Interface mutations in a minibinder against a Eubacteriales nucleotidyltransferase domain

The target was a nucleotidyltransferase domain-containing protein from Eubacteriales.

Target sequence: MPERIEDLLKLYRAEVENVTESKVKKVILYGSYARGDFRPDSDIDVMILVDTDRAGVSPLEKKICDVTYDFNDEHGTDIMPVVQSNTHFDYWKKADMFYRNVEKDGVVI

Starting binder sequence: NNLSPSELREERKRRFLQRIGRKFLALNSDRIQKFLKFSPSEELKEKAIKVMIEILQNPDEVLELQSELQDILDQ

Backbone model:
């Protein structure tokens, strides 16, 4: 992972933690940036695991999408968040192909 | 070309939300296909399809619609 992207993702995590009042459990880089096969036009794929019940995910996701849009606009990045409860991730991480790949290849920020 | 700065920001944000919805459907396509093929409830299958269509058509509501689809798939 390029040093500039790593630094930006640390800043991004801090902003996400701020707007969610520290309900974020993990921020996981996945996809081409985590594997190292990214291109200049690749999305920066992040999974954001939140510590809330199912009903609480959507309100937090709204805040995360808002801050992500503003961050991308300010920094010229193309971060694409996927927001999920930590419980949902733990349930599916051995069975679902997508969550299994995030567990295998993901880089915790 | 005649959009104000505020209107341009809202249009770009709606396009961002469209990408969020498309990504959600793509990342969950395996679960969705299995649900549509194997669920015993034709009522829930029909509802899932309607919600998927709404995700693609209603970017302003995409996050609520995603939550609704996830609830259906977890049945």

All structures and effects described here were obtained by computation, and none was measured in an experiment.

1. The first round combined I20F in binder helix 1 with L63S in helix 3, and predicted binding was essentially unchanged. F20 kept the isoleucine's contacts with target C65, M80 and P81 and also reached E61. S63 hydrogen-bonded to target E61 but lost the leucine's packing against K62 and C65. Gains and losses may have cancelled, and neither mutation was kept.

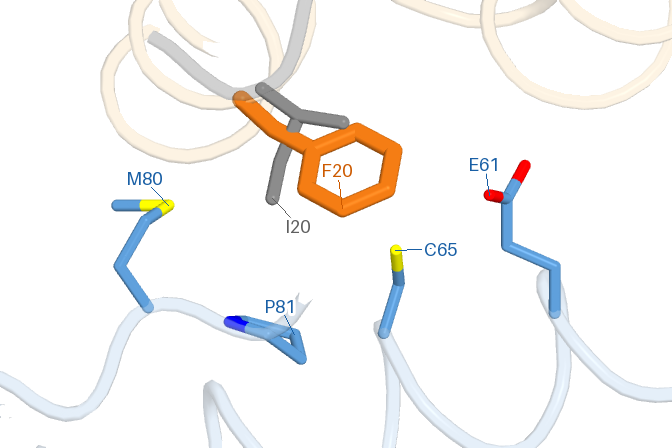
I20F beside target E61, C65, M80 and P81, with the old side chain in gray, the new one in orange and target residues in blue. These views use one predicted model apiece and draw its polar contacts as dashes; the discussion ignores those that don't recur across predictions.

2. With R9P and F16I, both in helix 1, predicted binding was much weaker. Binder R9 had touched target Y69 and paired with D70, while binder F16 had nestled among target C65, T68, Y69, M80 and P81. The variant could not be placed reliably. Proline may have disturbed the helix, and isoleucine may have filled the ring's space poorly.

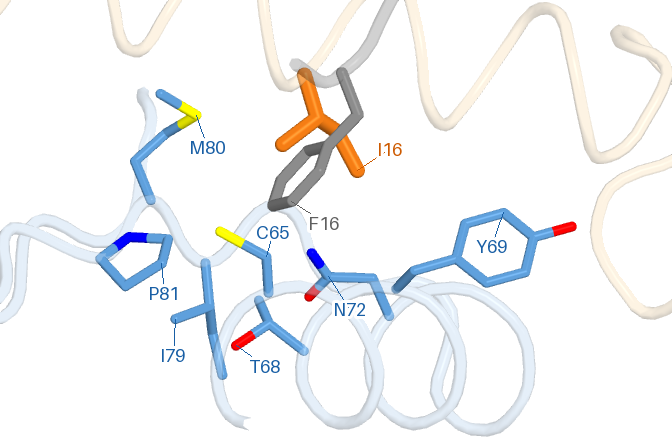
F16I among target C65, T68, Y69, M80 and P81.

3. Pairing F16R with E64W gave far weaker predicted binding. The mutations put a charge into the largely nonpolar site of binder F16 and removed a salt bridge from helix 3 to target K62. Either could have been costly, but no dependable model of the complex emerged.

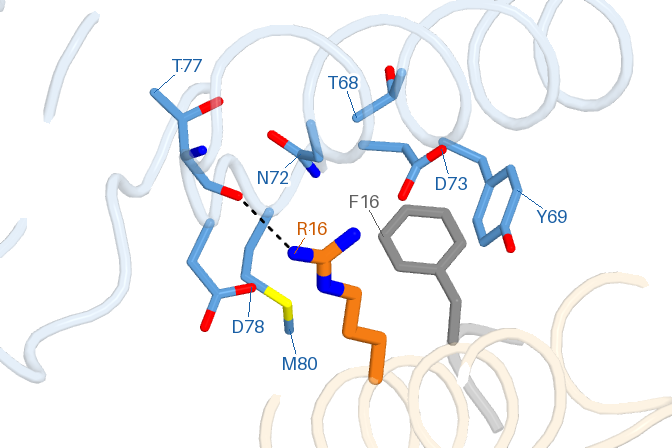
F16R near target T68, Y69, N72, D78 and M80.

4. R19F and K23Y, a turn apart in helix 1, weakened predicted binding greatly. Binder R19 had formed salt bridges with target D43 and D78, and binder K23 with target D43 and D45. Both new rings lay against target M80, and the tyrosine also touched V82 and hydrogen-bonded to Y30 and D45. These contacts apparently could not replace two positive charges facing an acidic patch.

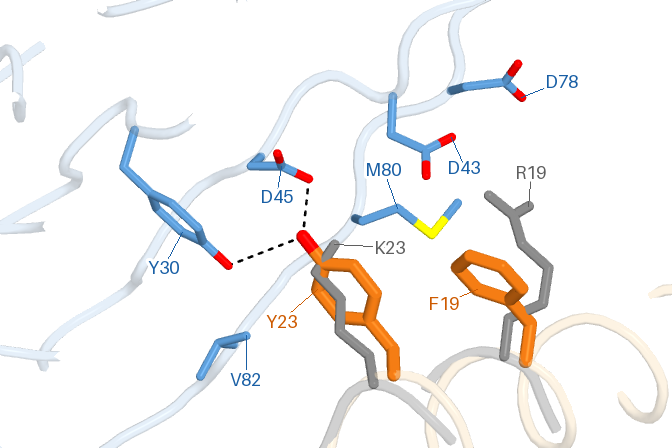
R19F and K23Y with target Y30, D43, D45, D78, M80 and V82.

5. With L8R and L27I, predicted binding was stronger. Binder position 8 made no persistent target contact before or after. I27 kept the leucine's contact with target F98 and added V82, suggesting that its branching suited this hydrophobic patch, although it was not tested alone. Binder K23 also reached target V82, and binder Q66 gained a hydrogen bond to target E61. Both mutations were carried forward.

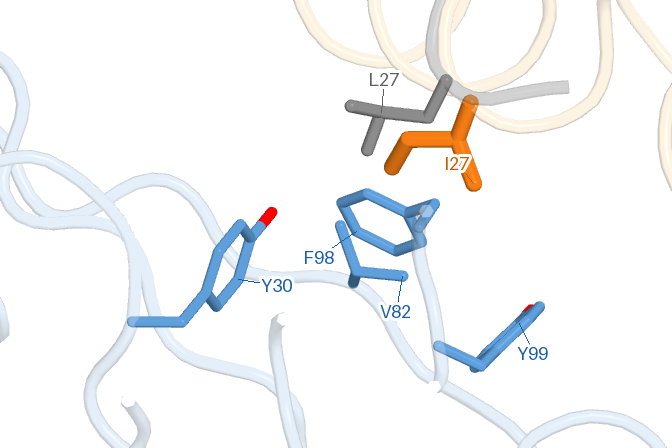
L27I beside target Y30, V82, F98 and Y99.

6. R19K and I27E left predicted binding level with that of the best design so far. K19 preserved the salt bridges to target D43 and D78, as expected of another positive side chain. E27 retained target F98 and exchanged V82 for packing and a hydrogen bond with Y30, a gain perhaps offset by the like charge of nearby D45. The pair was not adopted.

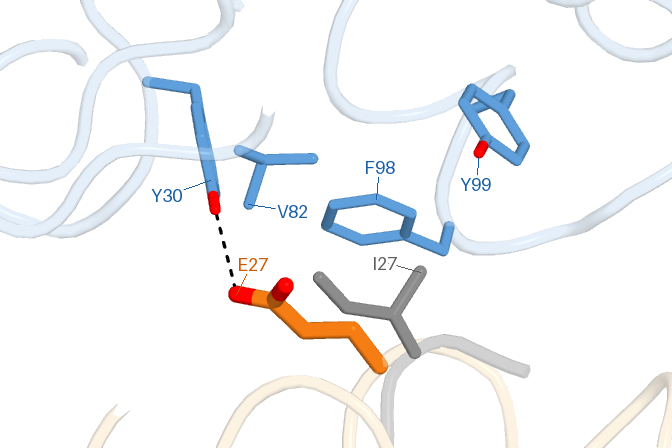
I27E with target Y30, V82, F98 and Y99.

7. Combining R19F with L63Y produced weaker predicted binding. F19 still touched target M80 but could not pair with D43 or D78. Y63 covered target E61, K62 and C65 as leucine had, although binder Q66 lost its hydrogen bond to target E61. The missing salt bridges offered a plausible explanation, without excluding a cost from the bulkier tyrosine.

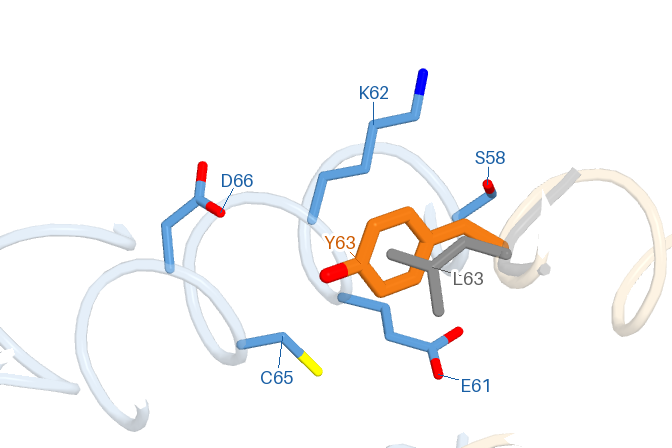
L63Y against target S58, E61, K62, C65 and D66.

8. After K23Y and D71Y, predicted binding was about the same. Y23 replaced the lysine's salt bridge to target D45 with hydrogen bonds to D43 and D45. In helix 3, Y71 gave up a salt bridge to target R54 and only grazed it. The contrast with round 4 suggested that Y23 was tolerable while binder R19 remained, though other positions also differed. Neither mutation was retained.

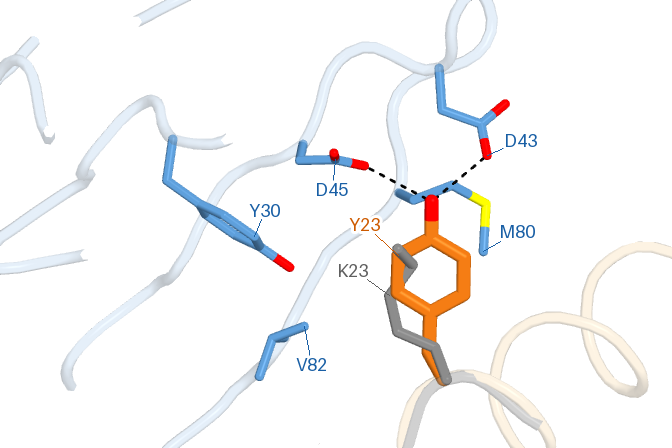
K23Y near target Y30, D43, D45, M80 and V82.

9. R12K and R31I, both in helix 1, made predicted binding stronger. K12 stayed against target Y69 but lost the arginine's hydrogen bond to it and salt bridge to D73. Whereas R31 had rested only on target W92, I31 also reached D96 and Y99. Binder N28 gained a hydrogen bond to target Y99, and binder K23 traded its contact with target V82 for a salt bridge to D43. A better fit against the aromatic patch may have outweighed the losses, but neither mutation was isolated. Both joined the best design so far.

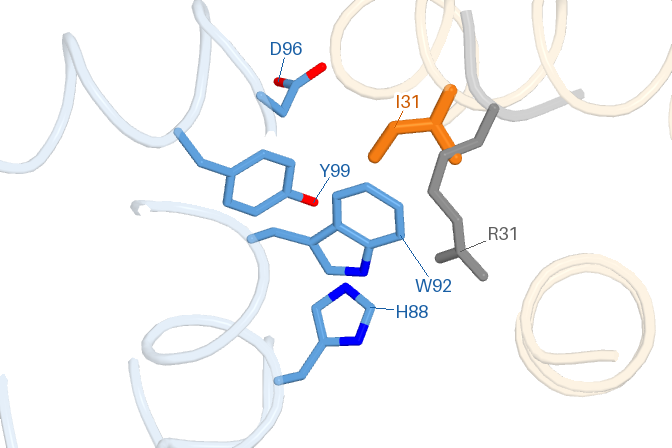
R31I beside target H88, W92, D96 and Y99.

10. With R9E and K13S, predicted binding became far weaker. Binder R9 and K13 had formed salt bridges with target D70 and D66, respectively, and both had touched Y69. Reversing one charge and removing the other probably suited this acidic helix poorly, although the variant's position was too uncertain to show new contacts.

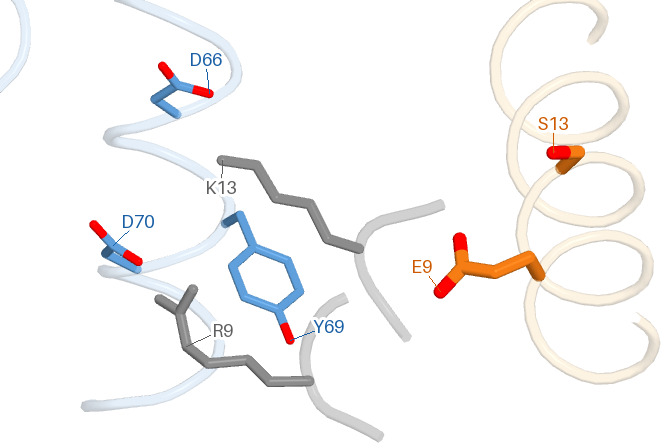
R9E and K13S laid onto the earlier design's pose, with target D66, Y69 and D70.

11. I20W and D71T made no appreciable difference to predicted binding. W20 kept target C65, M80 and P81, reached I64 and hydrogen-bonded to E61. Meanwhile, T71 lost the salt bridge to target R54, and binder R9 disengaged from target Y69 and D70. As in round 1, position 20 accommodated a larger ring without net benefit to the variant, which was set aside.

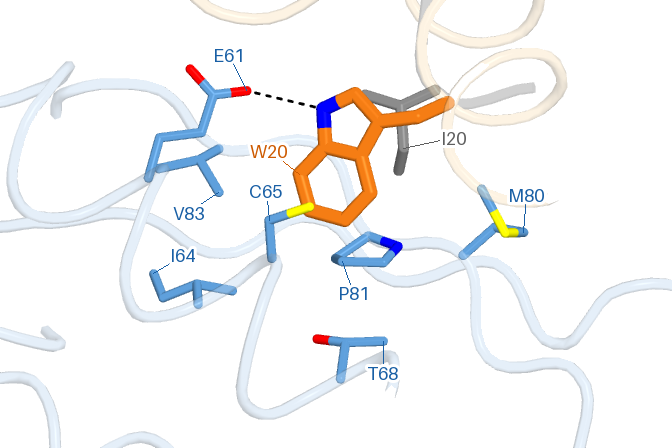
I20W among target E61, I64, C65, M80 and P81.

12. The adjacent mutations K12D and K13I led to much weaker predicted binding. Both lysines had lain against target Y69, and binder K13 had paired with target D66. No reliable arrangement was found, perhaps because that salt bridge was gone and a negative charge now faced an acidic surface.

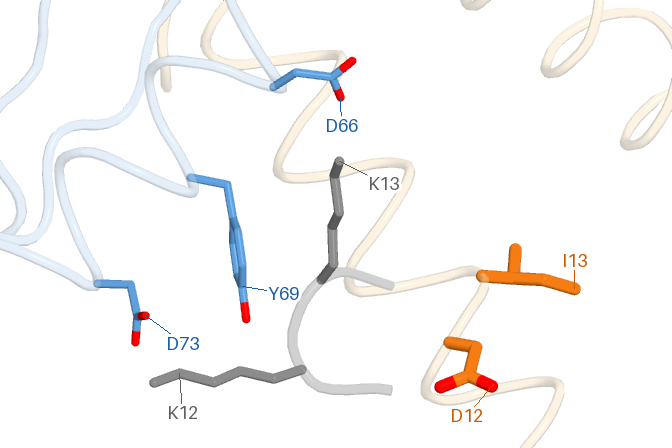
K12D and K13I laid onto the earlier design's pose, with target D66, Y69 and D73.

13. When K12L accompanied K13I, predicted binding was far weaker than for the best design so far. The binder again could not be placed with confidence, so the aspartate alone was unlikely to explain round 12. Losing the lysines beside target D66 and Y69, or introducing I13, was the likelier shared cause.

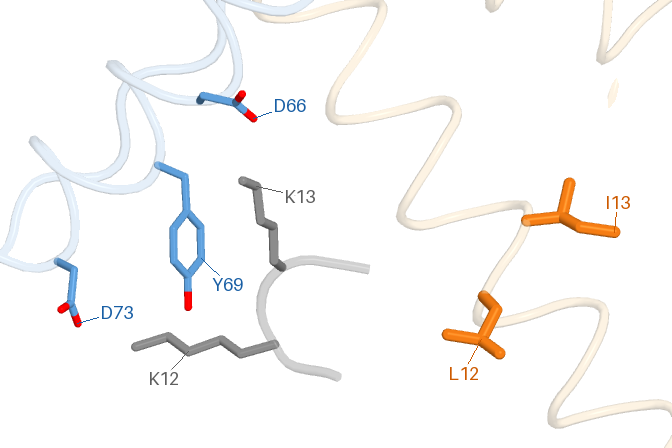
K12L and K13I laid onto the earlier design's pose, with target D66, Y69 and D73.

14. R9G and D74N left predicted binding much as it was. Salt bridges to target D70 and R54 disappeared, with G9 only brushing target Y69 and N74 scarcely reaching target R54. Both bridges therefore seemed dispensable, which pointed toward F16I and K13S in rounds 2 and 10, although proline or glutamate at position 9 might carry separate costs. Neither mutation was kept.

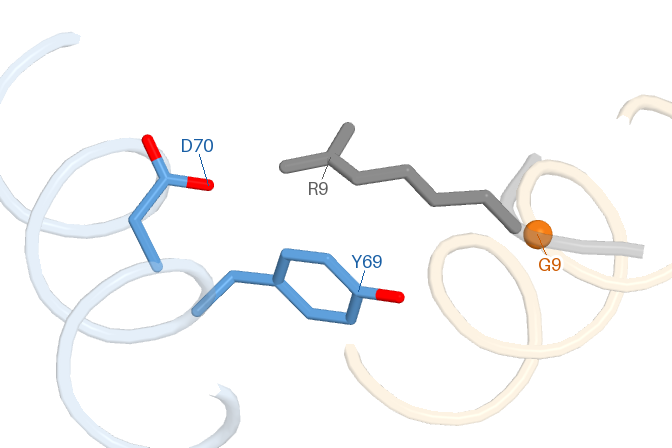
R9G near target Y69 and D70.

15. K23N together with I27W weakened predicted binding sharply. The short, neutral N23 lost the salt bridges to target D43 and D45. W27 met target V82, F98 and Y99 as isoleucine had, but binder N28 and I31 both lost contact with that tyrosine. The missing charge, crowding by tryptophan, or both could have been responsible.

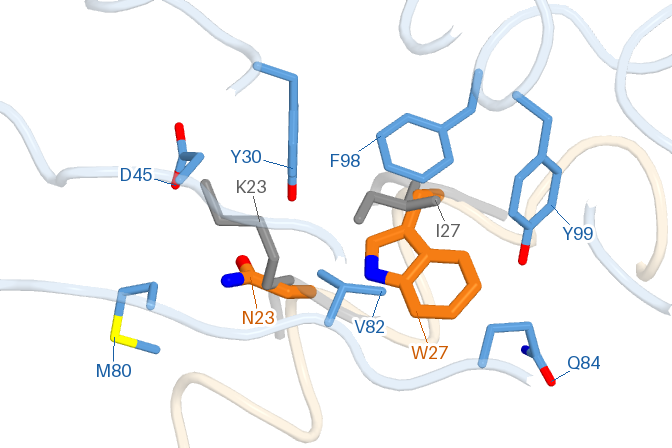
K23N and I27W with target D45, M80, V82, F98 and Y99.

16. For K13L with I27F, predicted binding was much weaker. Leucine could not reproduce the salt bridge to target D66, and phenylalanine added bulk where binder I27 had met target V82, F98 and Y99. The modelled complex was too uncertain to distinguish these effects.

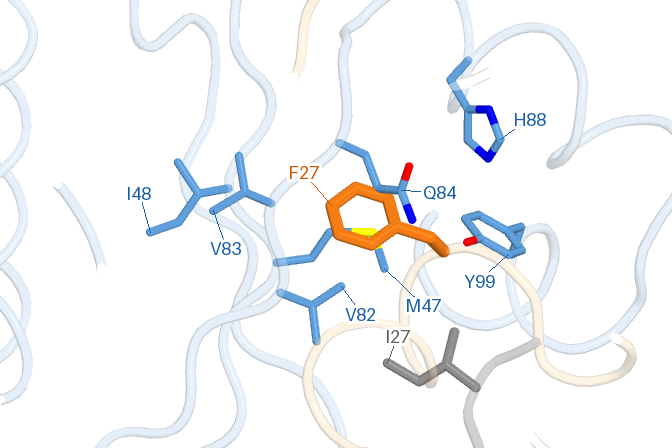
I27F laid onto the earlier design's pose, with target M47, V82, Q84, H88 and Y99.

17. K13V and R19F resulted in far weaker predicted binding. Binder K13 and R19 had paired with target D66 and D78, respectively, so nonpolar replacements removed charge from two separate acidic sites. This probably contributed, although no trustworthy new contacts could be assigned.

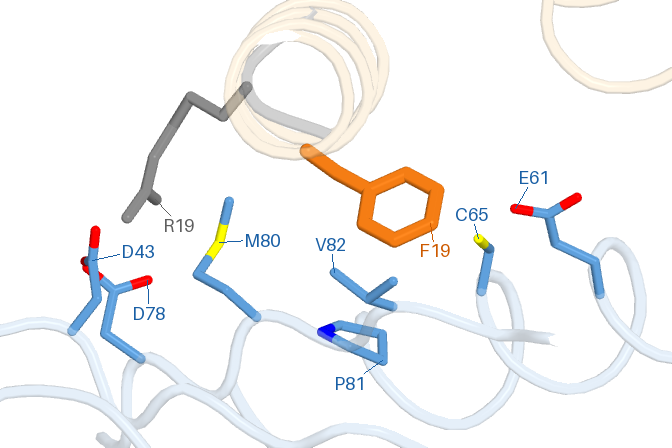
R19F with target D43, D78, M80, P81 and V82.

The best design overall came from round 9 and carried L8R, R12K, L27I and R31I. Its predicted binding was much stronger than that of the starting design, and its interface was modelled with confidence.

Final binder sequence: NNLSPSERREEKKRRFLQRIGRKFLAINSDIIQKFLKFSPSEELKEKAIKVMIEILQNPDEVLELQSELQDILDQ

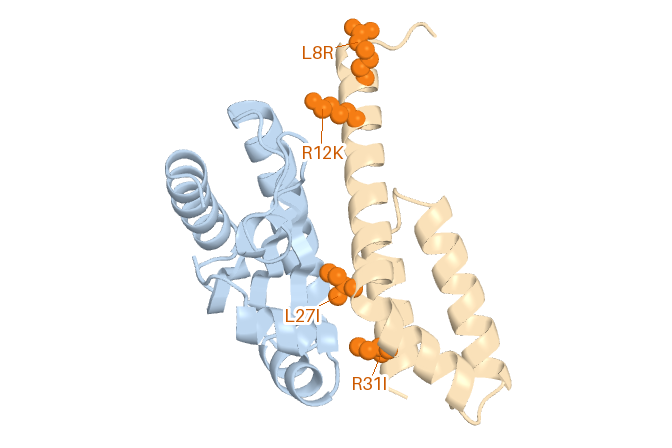
The final complex, with the target in pale blue, the binder in pale orange and side chains that differ from the start as orange spheres.

Taken together, the predictions favored a binder whose first helix matched positive charges to the target's acidic sites and hydrophobic side chains to its nonpolar surfaces. The preferred charges were binder K13 opposite target D66, arginine or lysine at position 19 opposite target D78, and K23 opposite target D43 and D45, where a hydrogen-bonding tyrosine was tolerated in one combination. Binder F16 and I20 covered the surface around target C65, M80 and P81, with room for an aromatic ring at position 20. Isoleucines at binder positions 27 and 31, each introduced alongside another mutation, covered target V82, W92, F98 and Y99.

In helix 3, binder L63 lay against target E61, K62 and C65, while the salt bridges from binder D71 and D74 each appeared dispensable, as did that from R9 in helix 1. The predictions argued against replacing binder K13 or F16, placing phenylalanine at position 19, or combining a short neutral residue at 23 with a bulky ring at 27. Because all mutations came in pairs, these preferences remained inferences, with the case for keeping K13 the most often repeated.